Side-chain replacements in a minibinder against a Caudoviricetes structural protein

A methionine sat in the middle of the site, projecting from a target helix into a cluster of leucine and phenylalanine side chains on the binder. The target was a structural protein from an unclassified member of the Caudoviricetes, and the binder was a 69-residue minibinder.

Target sequence: MALSYTTAIRNDMLALVATAVDVGPAASRLRIYGGVRPTIDGAPTTLLAELNMSDPSFDAPANGQMSANAISPETATPNSGTATWFRIVDGNGNTVVDGDVGLPGSGAELELGDVNILQNQEVRISSMTITEGNP

Starting binder: QYLFYASPSNFRFPPLNEENLYERLAFLLDLWRRLRENGELSEEVDRALRALFRFFEEELERFERERAA

The predicted pose of the binder on its target:
């Protein structure tokens, strides 16, 4: 059964996420990992890239959608591997959101043009949009 | 060596349904607790959270009525 809910509710859910990501004095971070995605409380696997987000991390939600402000590239990846999942942490390093990583068309929450990451490489995200599902 | 991973990324929360509604509520409650502990509960955030909790309460009650019918 699909739920119907208003654009205002969708925007409020996104704003809550964005507010949580912005907590703390340090930059919030997008961390890209390989291996098997853990349960929500599970220890992270091998870190492949870590990218600083802006503050504020996202533009204001509108129409059930919000877009990340500029994400600083990772300039020297710590490890090689195939990217399979990601974590967004707040300024204190606390997890806000986990999701799957995949190629375009995979249906993963974060779709990257290439998932094969080599150590000591530059990784950048040109744009990232978070959408609260359509009724 | 340099390797660019320039791509548009589109992160989507799944649409809410009966199966994932409790998980989404648990997520929101955890965020509310963290925001409260960190002093980030402005009047505007609190108002938004109250609206979200009312929405979820009504949807959970509707699902329980439909299941009992």
């Amino acid at each position: 059964m699909a739920l119907s809910y208003t654009t205002a509710i969708r925007n409020d859910m996104l704003a809550l996420v964005a507010t949580a990501v912005d907590v703390g004095p340090a930059a919030s971070r997008l961390r890209i990992y390989g291996g098997v995605r853990p349960t929500i409380d599970g220890a992270p696997t091998t870190l492949l890239a870590e990218l600083n987000m802006s503050d504020p991390s996202f533009d204001a939600p509108a129409n059930g959608q919000m877009s990340a402000n500029a994400i600083s590239p990772e300039t020297a990846t710590p490890n090689s591997g195939t990217a399979t999942w990601f974590r967004i942490v707040d300024g204190n390093g606390n997890t806000v959101v986990d999701g799957d990583v995949g190629l375009p068309g995979s249906g993963a929450e974060l779709e990257l043009g290439d998932v094969n990451i080599l150590q000591n490489q530059e990784v950048r995200i040109s744009s990232m949009t978070i959408t609260e599902g359509n009724p | 060596q340099y390797l660019f991973y320039a791509s548009p990324s589109n992160f989507r929360f799944p649409p809410l349904n009966e199966e994932n509604l409790y998980e989404r509520l648990a997520f929101l409650l955890d965020l509310w607790r963290r925001l409260r502990e960190n002093g980030e509960l402005s009047e505007e955030v609190d108002r938004a959270l109250r609206a979200l909790f009312r929405f979820f309460e009504e949807e959970l009650e509707r699902f329980e009525r439909e299941r009992a019918a």

That methionine was target M13. Two binder helices covered its helix, a binder strand paired with the target strand around T129, and a binder loop ran beside the target's N-terminus. Nobody measured binding here, and every structure and outcome came from computational prediction. Each design was built on the running best and compared with it.

1. F11M with A48H was inferior to the starting design by the score. Binder F11 had lain against target F86, V97, E109 and I130, and binder A48 against target D12. The variant could not be placed reliably. Losing the ring or crowding the helix contact might have been responsible, but neither replacement was tested alone.

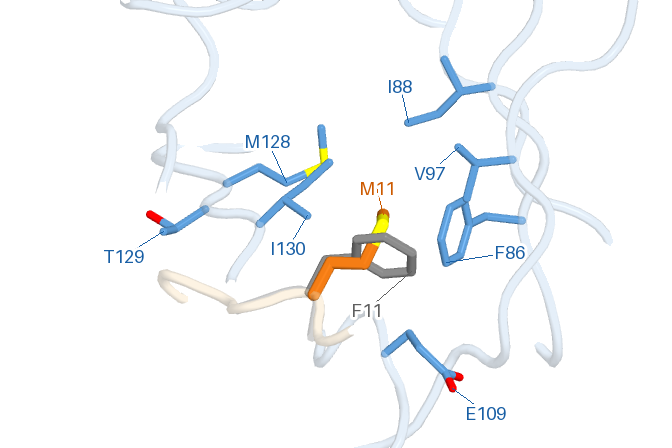
F11M near target F86, V97 and I130, with the old side chain gray, the new one orange and target residues blue. In every panel, a dashed line is a polar contact in that particular model; only those that persist from model to model count as bonds in the text.

2. Y5F with F11D was predicted to impair binding. Binder Y5 had only grazed target R124, and the variant gave no trustworthy pose. A carboxylate in the largely hydrophobic site of binder F11 seemed the likelier cause, although the pairing left that unproven.

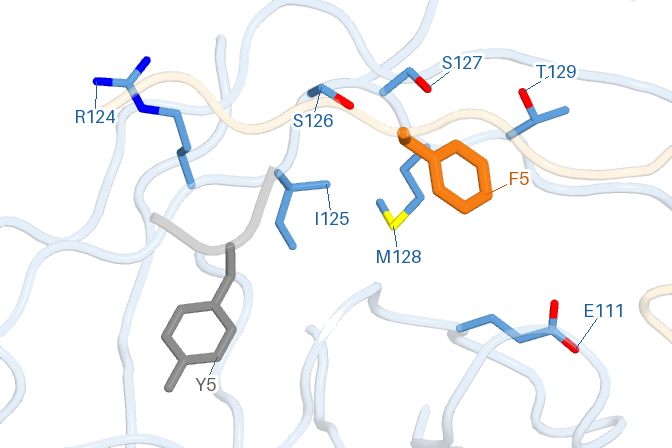
Y5F laid onto the earlier pose, near target E111, R124 and S126.

3. N17L was inferior by the score. Binder N17, in the loop, had made only glancing contact with target M1 and L3, and the variant's placement was uncertain. The contacts did not explain the loss.

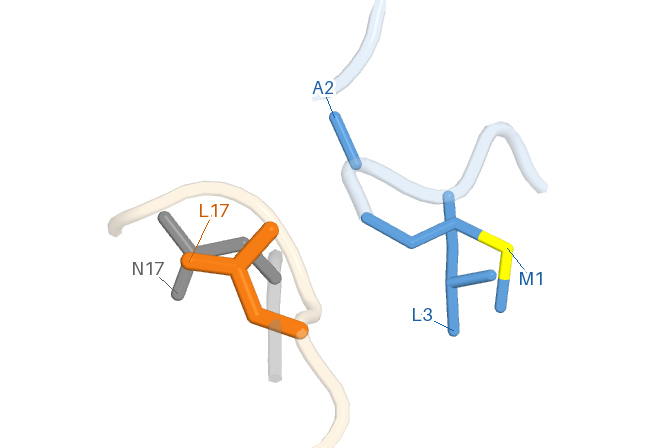
N17L beside target M1, A2 and L3.

4. F4P left predicted binding about the same. Binder F4 had rested on target E122, whereas the proline rested on target R124. This loop position apparently had little need of an aromatic ring, and the starting design remained the running best.

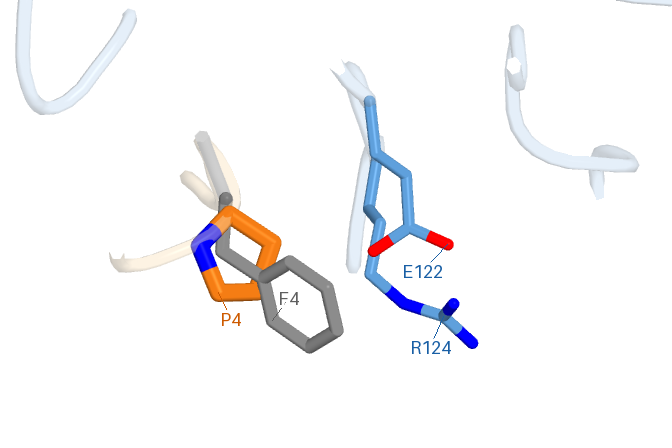
F4P with target E122 and R124.

5. L52V was far superior by the score and became the running best. In the binder's second helix, leucine had contacted target I9, D12 and M13; valine kept D12 and M13 and exchanged I9 for L16. Elsewhere, binder F13 reached target V97, binder R24 reached target M13, and the backbone of binder L16 hydrogen-bonded to target Y5. The shorter side chain probably let the whole binder settle more snugly.

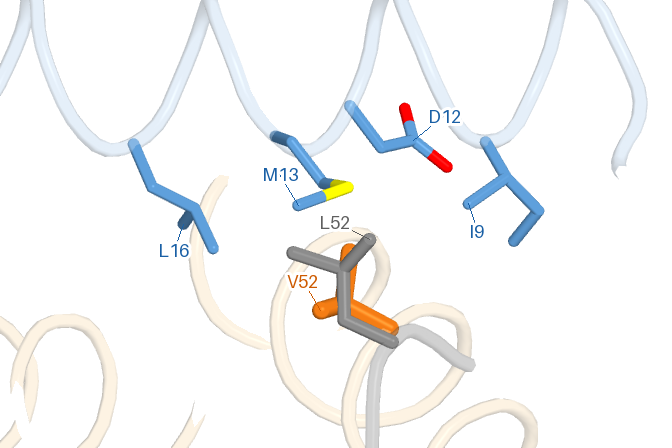
L52V against target I9, D12, M13 and L16.

6. F4K scored about level with the running best and was not kept. Binder F4 by now only brushed target E122 and R124, and lysine was similarly loose, even near the acidic target D114 and E122. A new hydrogen bond from binder Q1 to target Q121 brought no evident benefit.

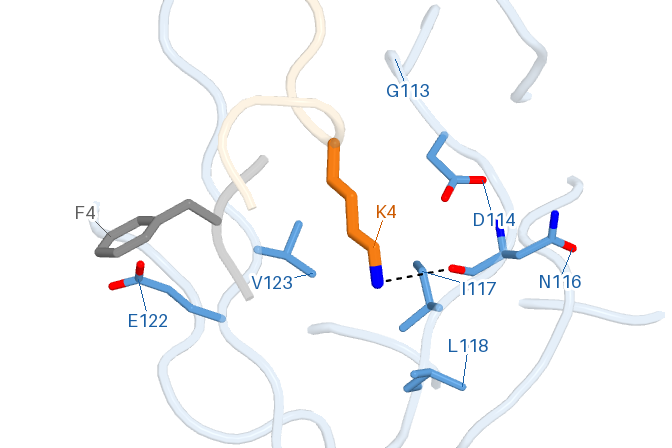
F4K with the old binder laid onto the new pose, near target D114, E122 and V123.

7. P8L with P15E was predicted to improve binding, and both were carried forward. Binder position 8 stayed marginal to the interface. Binder P15 had simply leaned on target G133, whereas glutamate added a salt bridge to target R10 and hydrogen bonds to target Y5 and the N134 backbone. Binder R12 also met target G133, and binder E18 paired its backbone with target M1. The glutamate's polar network looked the likelier source of the gain, though it was not isolated.

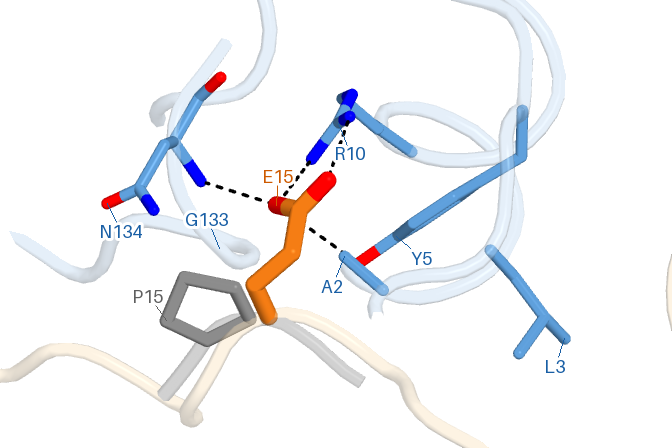
P15E among target Y5, R10, G133 and N134.

8. N10Q made no appreciable difference to the score. Binder N10 had hydrogen-bonded to target T129 and T131, while glutamine made a backbone pairing with target E109. Binder Y5 lost its backbone bond to target G113. The changes may have roughly balanced, and asparagine stayed.

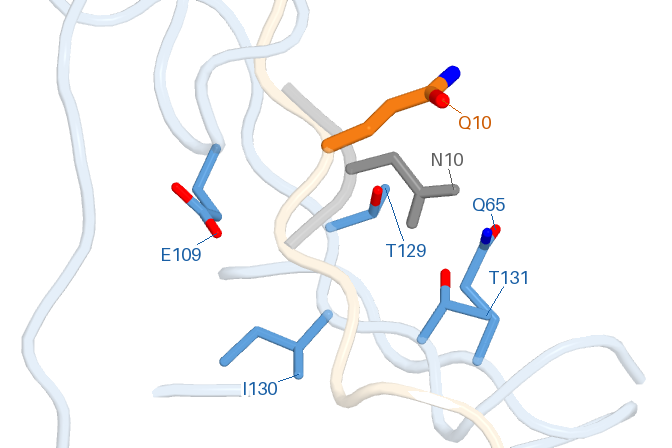
N10Q near target E109, T129 and T131.

9. L16M with V45Q was inferior by the score. Binder M16 kept the leucine's backbone bonds and its contacts with target Y5 and M13, but no longer packed against target L3. Binder Q45 hydrogen-bonded to target T19, where valine had packed. The binder's first helix gained contacts with target M13 and L16, while its N-terminal loop lost others. Poorer nonpolar packing at either replaced position could have explained the result.

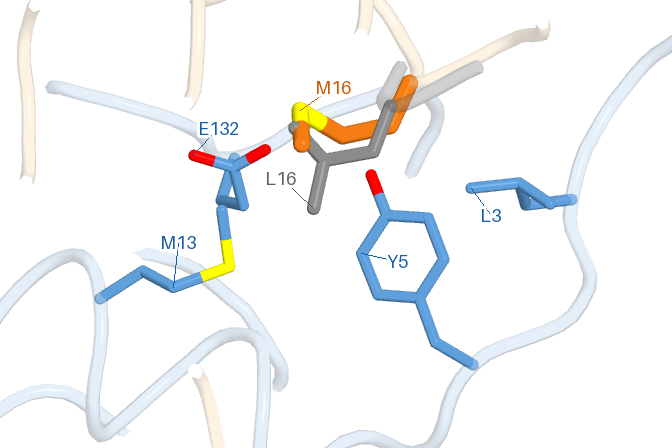
L16M beside target L3, Y5 and M13.

10. L21E was predicted to impair binding severely. Binder L21, in the first helix, had lain against target L3, and with glutamate no dependable pose emerged. This single replacement suggested that the spot needed a nonpolar side chain, whether to cover the target leucine or to support the binder's own fold.

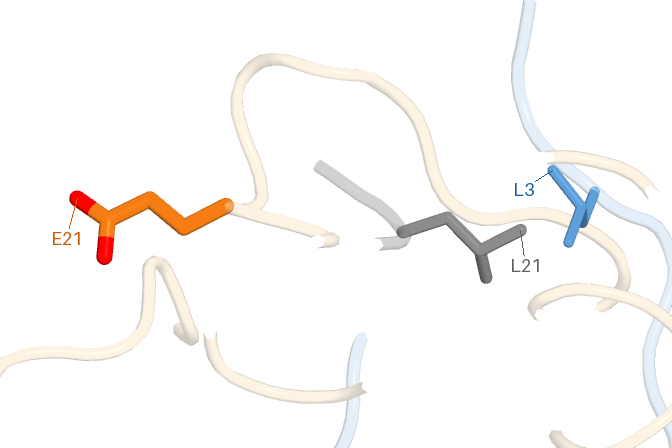
L21E laid onto the earlier pose, next to target L3.

11. L16I with L31N was far inferior by the score. Binder I16 still contacted target L3, Y5 and M13 but lost the backbone hydrogen bond to Y5. Binder L31 had covered target V17 and A20, whereas asparagine reached only A20. Contacts of the binder's N-terminal loop also shifted. An amide would be expected to suit that nonpolar helix face poorly, but the branched isoleucine may have shared the blame.

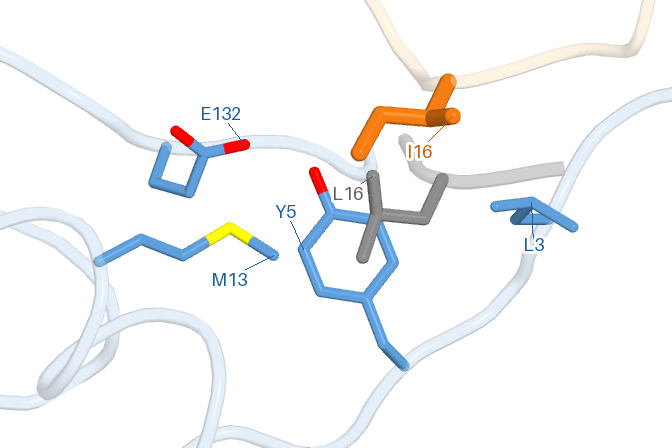
L16I with target L3, Y5 and M13.

12. S7Q with F13W was predicted to impair binding. Binder Q7 lacked the serine's backbone pairing with target E111. Binder W13 stayed in the pocket of target L14, V17, V97 and I130 but lost contact with target E132. Among other shifts, binder N10 let go of target T129, and binder R24 of target M13. Either larger side chain might have unsettled the strand.

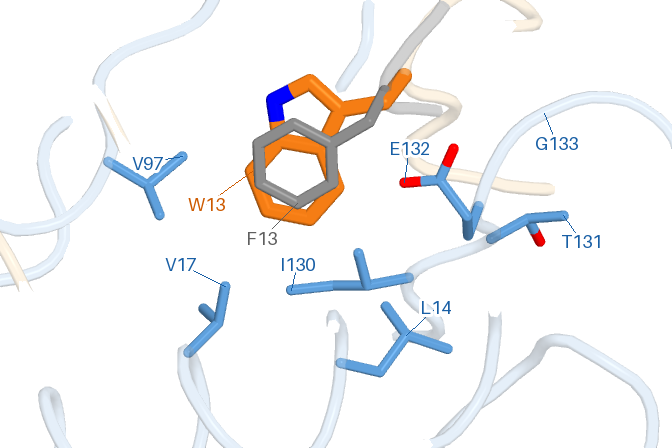
F13W among target L14, V17, V97 and I130.

13. S9G was superior by the score and became the running best. Glycine gave up the serine's packing on target L110 and M128, but its backbone paired with target S127 as well as T129. Binder S7 gained hydrogen bonds to the backbone of target R124 and S126, and binder L8 to that of target E111. Glycine's small size and flexibility plausibly allowed better strand pairing, outweighing contacts lost by binder L3 and F4.

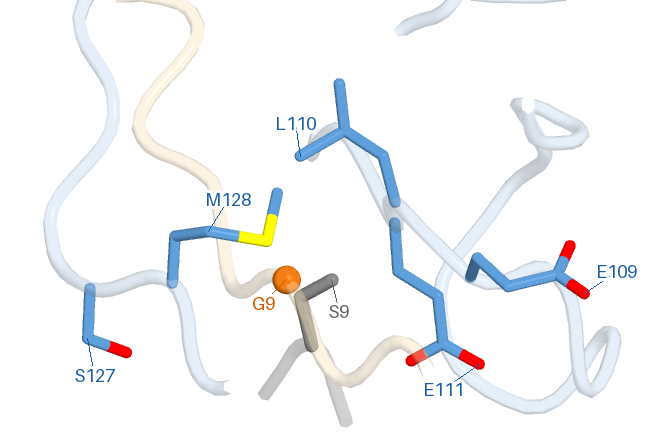
S9G near target L110, E111, S127 and M128.

14. E59V left the score essentially unchanged and was not kept. Both side chains lay against target L3, but in the variant binder L16 lost its hold on that residue, and binder E18 its backbone bond to target M1. Any benefit from a more hydrophobic contact may have been offset.

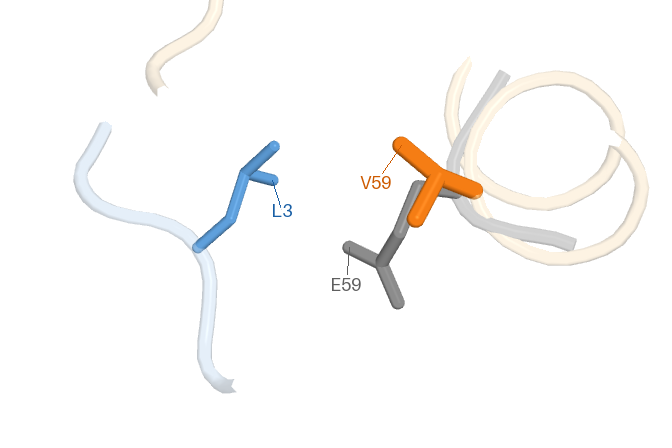
E59V beside target L3.

15. L28F with A51V was predicted to leave binding much as it was. Binder L28 had scarcely reached target M13, whereas phenylalanine packed against target M13 and L16. Binder position 51 still only skimmed target I9 and D12. Binder A48 and F55 gained contacts on the target helix as binder R24 lost its own. The added bulk seemed merely tolerated, and neither replacement was kept.

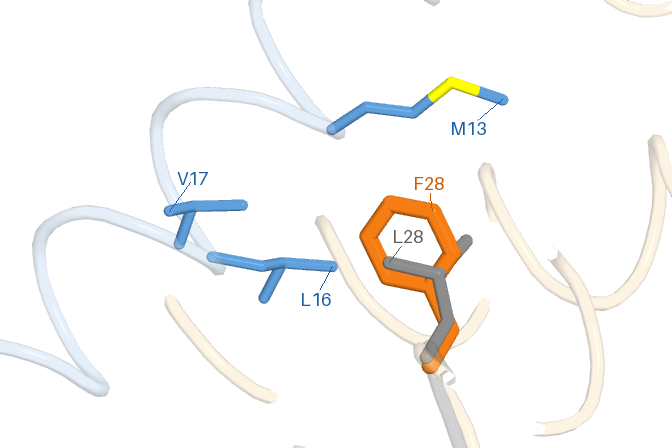
L28F against target M13, L16 and V17.

16. S7P was on a par with the running best by the score. Proline kept the contact with target L112 and the backbone bond to target S126, and traded a hydrogen bond to the target R124 backbone for packing on target R124 and I125. The exchange appeared even, and serine stayed.

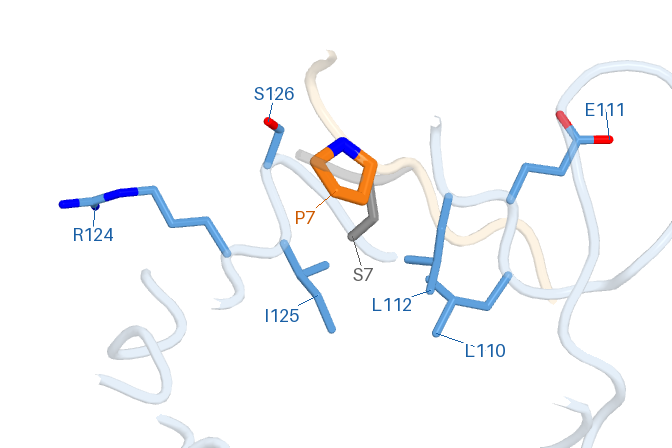
S7P near target L112, R124, I125 and S126.

17. E15D had little effect on predicted binding and was not adopted. Aspartate kept the salt bridge to target R10 and hydrogen bonding to target N134 but no longer reached target Y5, and binder R24 slipped off target M13. This suggested that the acid's contact with the tyrosine was dispensable.

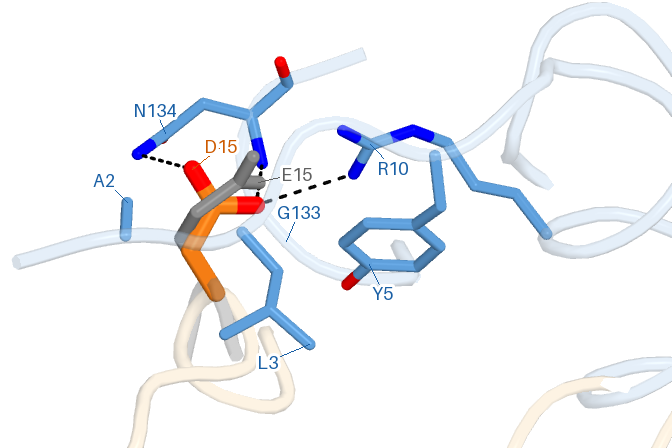
E15D among target Y5, R10, G133 and N134.

The best overall was design 13, which carried P8L, S9G, P15E and L52V. It was far superior to the start by the score, and its interface was predicted with confidence.

Final binder: QYLFYASLGNFRFPELNEENLYERLAFLLDLWRRLRENGELSEEVDRALRAVFRFFEEELERFERERAA

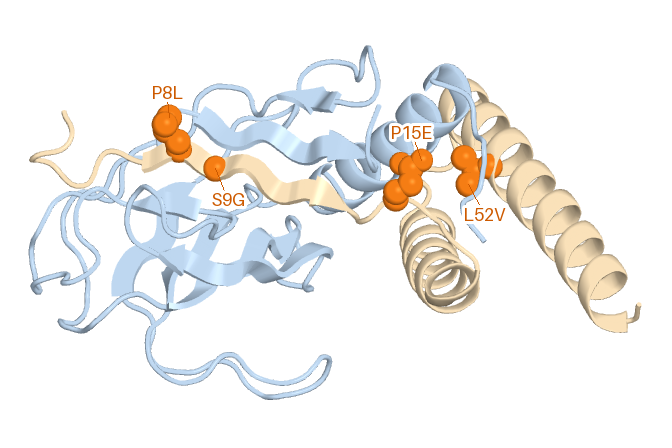
The final complex, with the target pale blue, the binder pale orange and side chains that differ from the start as orange spheres.

The predictions favored a binder strand, positions 7 to 13, whose backbone paired with target E109 and E111 and along target S126 to G133. Glycine suited binder position 9 better than serine. Binder F11 and F13 filled the hydrophobic surface around target V97 and I130. An acid at binder position 15, either glutamate or aspartate, met target R10, although its benefit was seen only together with P8L.

Across the target's helix and N-terminus, the predictions favored nonpolar side chains of fitting size: valine at binder position 52 over target M13 and L16, leucines at binder positions 16 and 21 against target L3, and binder L31 over target V17 and A20. Replacements at binder positions 4, 10, 28, 51 and 59 offered no predicted gain. The clearest things to avoid were glutamate at binder position 21 and, for unexplained reasons, leucine at 17. On the weaker evidence of paired replacements, the predictions also favored leaving binder F11, F13, L16 and L31 as they were.